The target was a peptidase M48 domain-containing protein from Acinetobacter, possibly just one domain of it.

Target sequence: MKYKKLLVGMVIATTLTGCTTVADLMGADSATLNLSAAQSYNQMLTEAKQKQILDMTSATYKKVNRVFLKMKPYADQLNQTGQKFDWQVAVIKSNEINAYVAPGGKVVFYTGIVDTLKLTDDEVAAIMGHEMVHALEEHSKNKVGAQGKHLLIWQ

Its binding site combined a hydrophobic helical surface (I113, L117, I127) with a polar rim, including N98 and K118 in loops and E123 and H130 on a helix. The binder was a 69-residue minibinder that faced this site mainly with its second and third helices.

Starting sequence: MTEEQKEILERVEKEVEEFMDTLGPTEEERAELFSFLEAIVEAGVSSDLIDLLVGVLKEHYGRKIEARQ

Co-folded model of the target and the binder:
């Protein structure tokens, strides 16, 4: 017997109960995921400090932090997820061209994305704003995804 | 550079070439922008971040070129 067919059958049986939705369970799971992501982010910050790659002093750090502080209140206004995000930003000393956001609004910029591409304040803001909106949309998609899961049951 | 990265680079270079052809860039501006495209793709980051950075760079050069006209 294939384990996938058994597991799918059990999930289908538990999700056919009308408006009692996977979204309610996923909402609770999302809060737990945000807490776990925050703990992992704090561990990353600790390790970056120990490796002396956490940038808190350069002109690049000051640019990213300045933009972050201006944008944070707008990100708070846009948040319709029902959960407060603790927006944070970290800048990592690296030539890597990269930036990302972790669950719960934990933003990371590598100095290489700014320095290699010679980004202005406004261009950093465009990237950061996109990541902040993406973090809010991914959280909302997780809640809406339970509605889509209801539709998949009919398929 | 992997085959997937080469395909991504070809796509973004075509998109940017078509964009730049509407604006009348200097040779220096064109060379600089294409060097940034290569650096972005070589970084091996997600397609979403690549597309975001390409959009940011297109806006940058678009404003710069249009401002001198």
């Amino acid at each position: 017997m294939k384990y996938k067919k058994l597991l799918v059958g059990m999930v289908i049986a538990t999700t056919l109960t009308g408006c009692t939705t996977v979204a309610d369970l996923m909402g609770a799971d999302s809060a737990t995921l945000n807490l776990s992501a925050a703990q992992s982010y704090n561990q990353m910050l600790t390790e970056a400090k120990q490796k002396q790659i956490l940038d808190m002093t350069s002109a690049t750090y000051k640019k990213v932090n300045r933009v972050f502080l201006k944008m944070k209140p707008y990100a708070d206004q846009l948040n319709q997820t029902g959960q407060k995000f603790d927006w944070q930003v970290a800048v990592i000393k690296s030539n890597e061209i990269n930036a990302y956001v972790a669950p719960g609004g934990k933003v990371v910029f590598y100095t290489g994305i700014v320095d290699t591409l010679k980004l202005t304040d406004d261009e950093v803001a465009a990237i950061m704003g996109h990541e902040m909106v993406h973090a809010l949309e991914e959280h909302s998609k997780n809640k809406v995804g339970a509605q889509g899961k209801h539709l998949l049951i009919w398929q | 550079m992997t085959e997937e990265q080469k395909e991504i680079l070809e796509r973004v270079e075509k998109e940017v070439e078509e964009f730049m052809d509407t604006l009348g860039p200097t040779e220096e501006e064109r060379a600089e922008l294409f060097s940034f495209l290569e650096a972005i793709v070589e970084a091996g980051v997600s397609s979403d971040l690549i597309d975001l950075l390409v959009g940011v760079l297109k806006e940058h050069y678009g404003r710069k070129i249009e401002a001198r006209q």

All structures and outcomes here were computed rather than measured, with each change judged from the predicted interface. Each design was made from the best one so far, the incumbent, and compared with it.

The first design was L53I+I65A. Binder L53 lay against target I113, L117 and I127, while I65 had no lasting contact. Carrying these substitutions, the modelled complex appeared far less stable, and no reliable pose emerged. Isoleucine branches closer to the backbone than leucine and may have fitted poorly, though I65A could also have contributed.

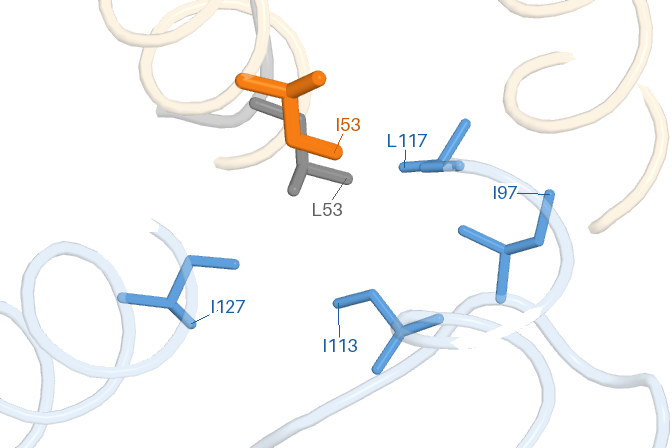
L53I overlaid on the earlier pose near target I113, L117 and I127, with the old side chain gray, the new one orange and target residues blue. The close-ups each come from a single predicted structure, whose polar contacts are dashed; a bond that most other predictions lack is treated as absent in the text.

In E32Y+A39E, binder E32 had formed a salt bridge with target K118, and A39 had grazed I97 and T116. Predicted affinity declined sharply. The binder could not be placed with confidence, leaving it unclear whether the bulky tyrosine or the new charge near I97 was responsible.

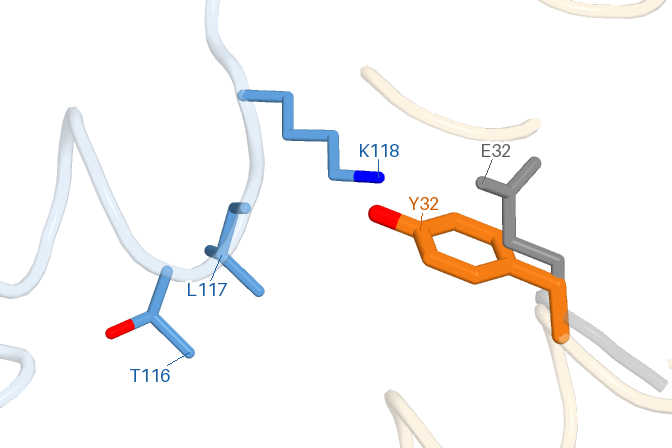
E32Y overlaid on the earlier pose near target T116, L117 and K118.

V45P altered a binder loop residue that rested on target N98. The modelled interaction lost a great deal of strength against the incumbent. Proline restricts a loop's shape, but with no dependable pose the contacts offered no explanation.

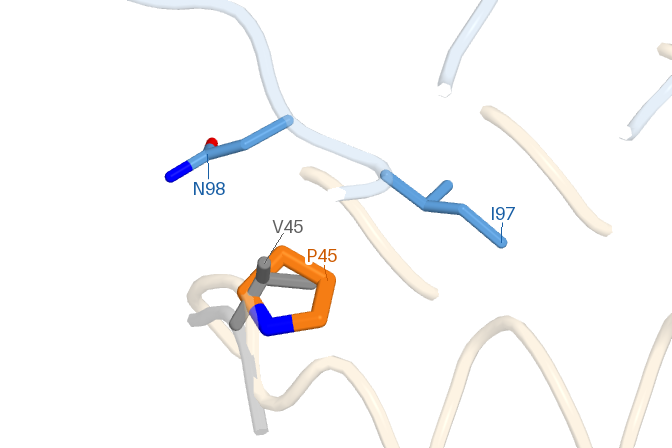
V45P near target I97 and N98.

A43M+V56N changed binder A43, which brushed target I97, and V56, which leaned on E123. With both applied, predicted binding went far down, and the pose was uncertain. Methionine may have been too large, or asparagine too polar and poorly suited to a helix.

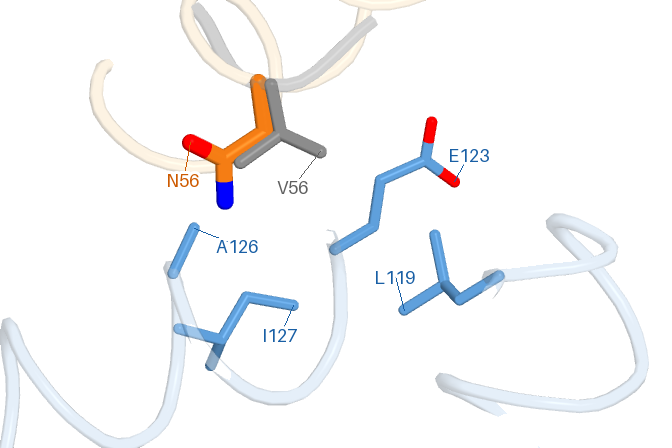
V56N overlaid on the earlier pose near target E123, A126 and I127.

H60K replaced a binder histidine that touched and hydrogen-bonded to target E123. Under this substitution, predicted affinity moved upward, and the design became the incumbent. K60 stayed against E123, formed a salt bridge with it and hydrogen-bonded to the backbone of target K118. Elsewhere, binder D48 gained a hydrogen bond to target H134. A longer, reliably positive side chain probably suited a spot offering both a carboxylate and backbone oxygen.

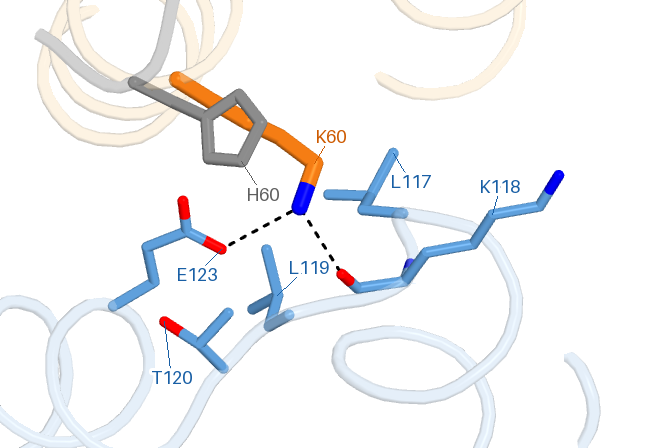
H60K near target K118 and E123.

L52F enlarged a binder residue lying on target I127 and H130. The variant and the incumbent were predicted to bind about equally, so it was not kept. F52 retained both contacts and reached target M10 and A126, but binder L53 lost touch with L117. There seemed to be room for a ring, with gains and losses perhaps cancelling.

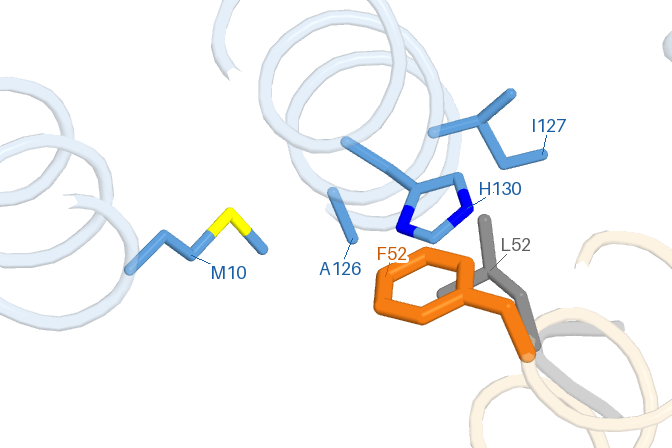
L52F near target M10, A126, I127 and H130.

D48E+L53A changed binder D48, hydrogen-bonded to target H130 and H134, and L53, seated on I113, L117 and I127. The modelled complex appeared much less stable. E48 rested on H130 without either hydrogen bond, and A53 made no persistent contact. Either the misplaced carboxylate or the vacated hydrophobic space could account for the drop.

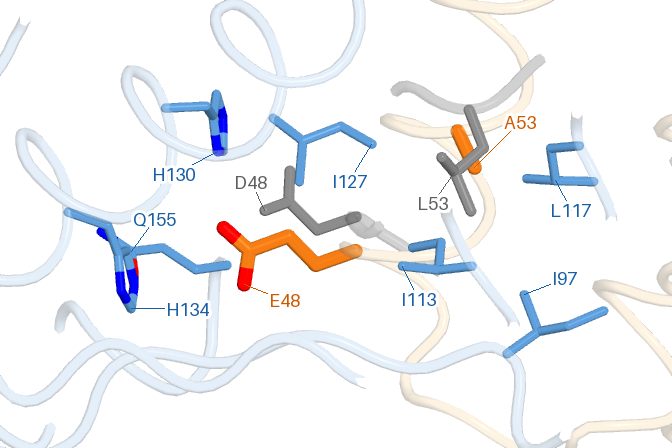
D48E+L53A near target I113, L117, I127, H130 and H134.

L52F+L53I combined substitutions at the two binder leucines that covered target I113, L117, I127 and H130. Computed affinity declined steeply, with no trustworthy pose. Since L52F alone had been neutral, suspicion fell on L53I, which had also been in the first design. Shape, as well as hydrophobicity, seemed to matter at position 53.

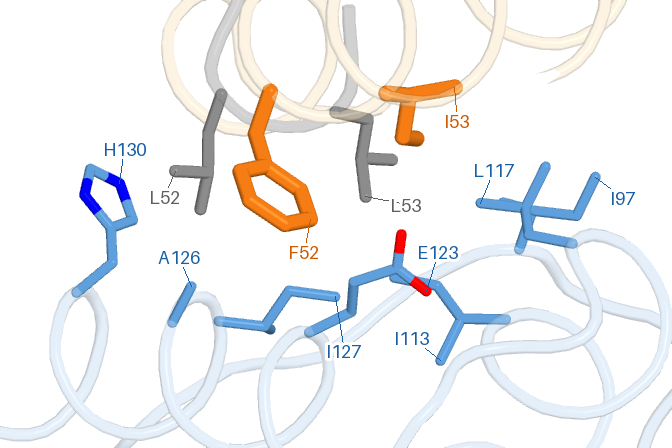
L52F+L53I near target I113, L117, I127 and H130.

In L49W+V56M, binder L49 had only skimmed target N98, A99 and E131, while V56 sat against E123. The predicted interaction lost much of its strength, and no convincing placement was found. Both new side chains were larger, so crowding was plausible, though it could not be assigned to either.

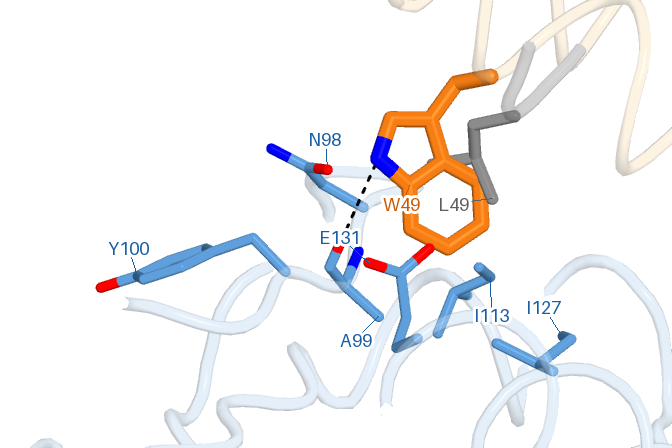
L49W near target N98, A99, I113 and E131.

I40V trimmed one carbon from a binder residue in contact with target L117. With this applied, binding was expected to fall a long way. V40 met target I97 instead. Binder F36 picked up I97 and T116, and L57 reached L117, but L53 left L117 and the salt bridge from E32 to target K118 disappeared. The extra carbon had probably helped seat the second helix, and the new contacts did not compensate.

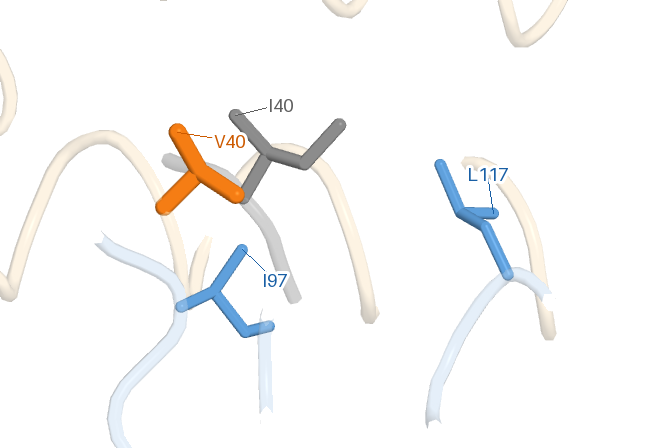
I40V near target I97 and L117.

E32S+K60R changed two charged binder residues: E32, paired with target K118, and K60, which engaged E123 and the K118 backbone. Predicted affinity barely moved, and the incumbent stayed. S32 made no regular contact, and binder D48 lost its bond to target H134. R60 kept the salt bridge and hydrogen-bonded to the backbones of both L117 and K118. Either the E32 bridge mattered little or arginine offset its loss.

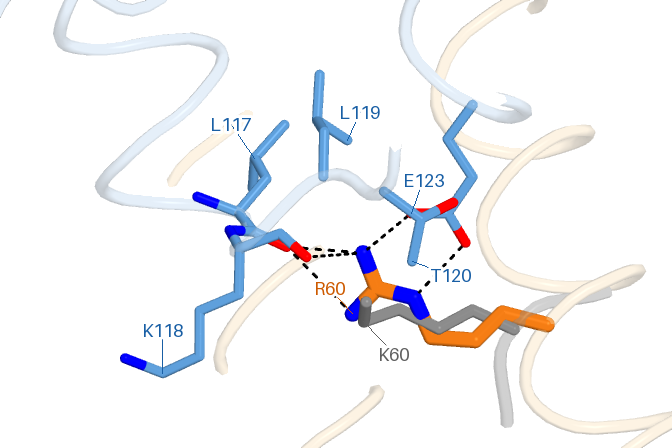
K60R near target L117, K118 and E123.

L53F put a ring where the binder's leucine met target I113, L117 and I127. This variant was predicted to bind far more weakly than the incumbent and had no settled pose. As a lone substitution, it gave the clearest evidence that position 53 was selective, presumably because the space fitted leucine closely.

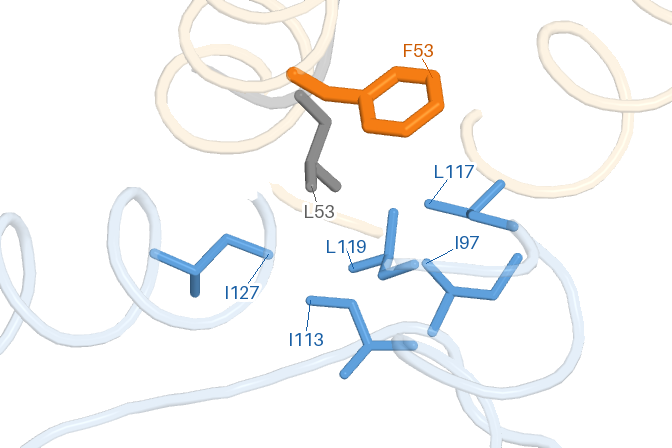
L53F overlaid on the earlier pose near target I113, L117 and I127.

E32P+V45N replaced binder E32, the partner of target K118, and V45, which lay on N98. The modelled complex appeared far less stable. P32 had no sustained contact, while N45 stayed on N98 and hydrogen-bonded to the I97 backbone. Binder F36 gained I97 and T116, and I40 moved from L117 to I97, while L53 lost L117 and I127. Proline may have distorted the second helix, or asparagine may have pulled the loop over.

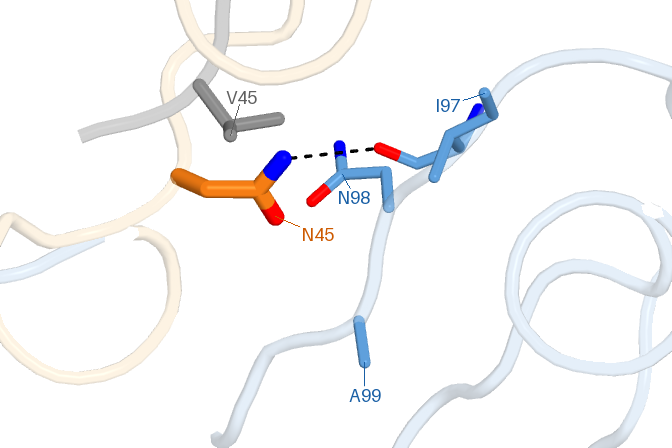
V45N near target I97, N98 and A99.

V45P+K60R changed the binder's loop valine on target N98 and its lysine bound to E123 and the K118 backbone. The predicted interaction gained strength, and this design became the incumbent. P45 only brushed target I97, while R60 held E123 and bonded to the L117 and K118 backbones. Binder L49 gained target I113, and the E32 salt bridge was lost. Arginine's additional hydrogen-bond donors may have helped, but neither substitution was isolated in this background. V45P had fared very badly alongside H60, so its effect may have depended on context.

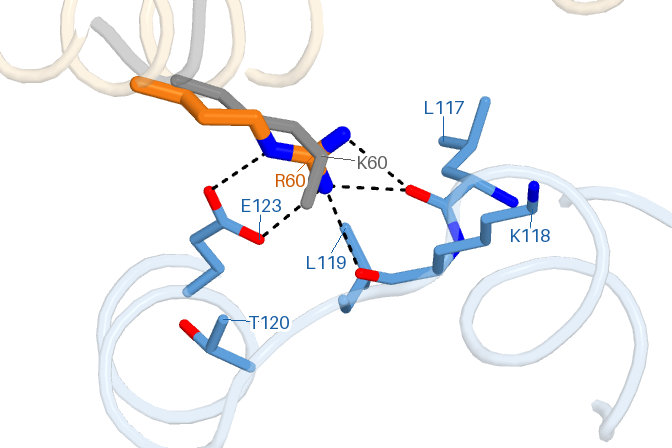
K60R near target L117, K118 and E123.

L49Y replaced a binder leucine now resting on target N98 and I113. With tyrosine there, predicted binding went down. Y49 kept I113, touched H130 and hydrogen-bonded to the A99 backbone, but binder D48 lost its bonds to H130 and H134. The ring probably intruded on its neighbour's interactions, consistent with the poor result of the design containing L49W.

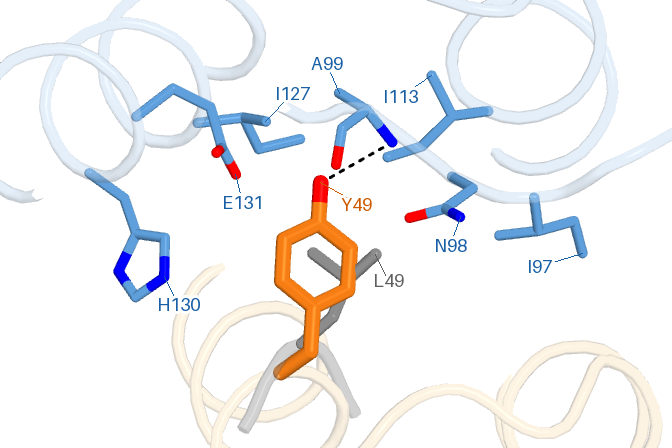
L49Y near target A99, I113 and H130.

R60Q removed the binder charge that paired with target E123, on a side chain also bonded to the L117 and K118 backbones. Computed affinity moved sharply downward. Q60 still hydrogen-bonded to E123 and the L117 backbone, but lacked the salt bridge and the K118 bond. Binder D48 lost both histidines and L49 lost I113, while F36 gained T116 and I40 gained I97. Neutral hydrogen bonding apparently could not replace a positive charge here.

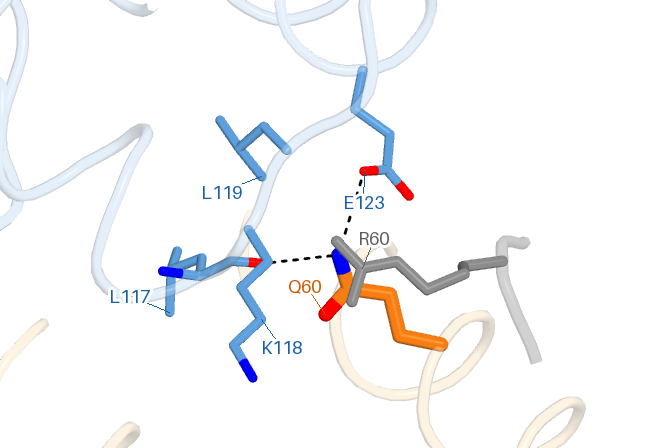
R60Q near target L117, K118 and E123.

The best design overall was therefore the one from V45P+K60R, which differed from the start by V45P+H60R. It had a confidently modelled interface and was predicted to bind far better than the starting binder.

Final sequence: MTEEQKEILERVEKEVEEFMDTLGPTEEERAELFSFLEAIVEAGPSSDLIDLLVGVLKERYGRKIEARQ

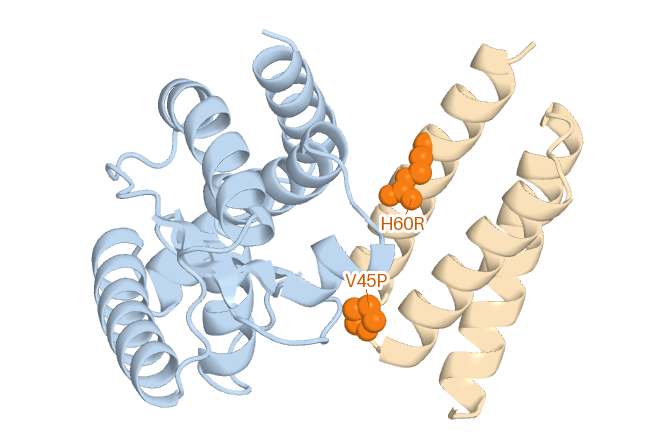
The final complex, with the target pale blue, the binder pale orange and the side chains of V45P+H60R as orange spheres.

For this target, the predictions favored a closely fitted hydrophobic core with a polar anchor at each end. The core used binder L53 on target I113, L117 and I127, I40 and F36 on L117, and L49 on N98 and I113. Around it, binder A43 met target I97, V56 met E123, and position 52 accepted leucine or phenylalanine over I127 and H130. One anchor was a long, positive side chain at binder position 60, reaching target E123 and the neighbouring loop backbone. The other was binder D48, bonded to target H130 and H134, although it was never changed alone. The E32 salt bridge appeared dispensable, and proline at 45 was favored only together with R60. The predictions argued against reshaping L53, shortening I40, putting a large aromatic at 49 or leaving position 60 neutral.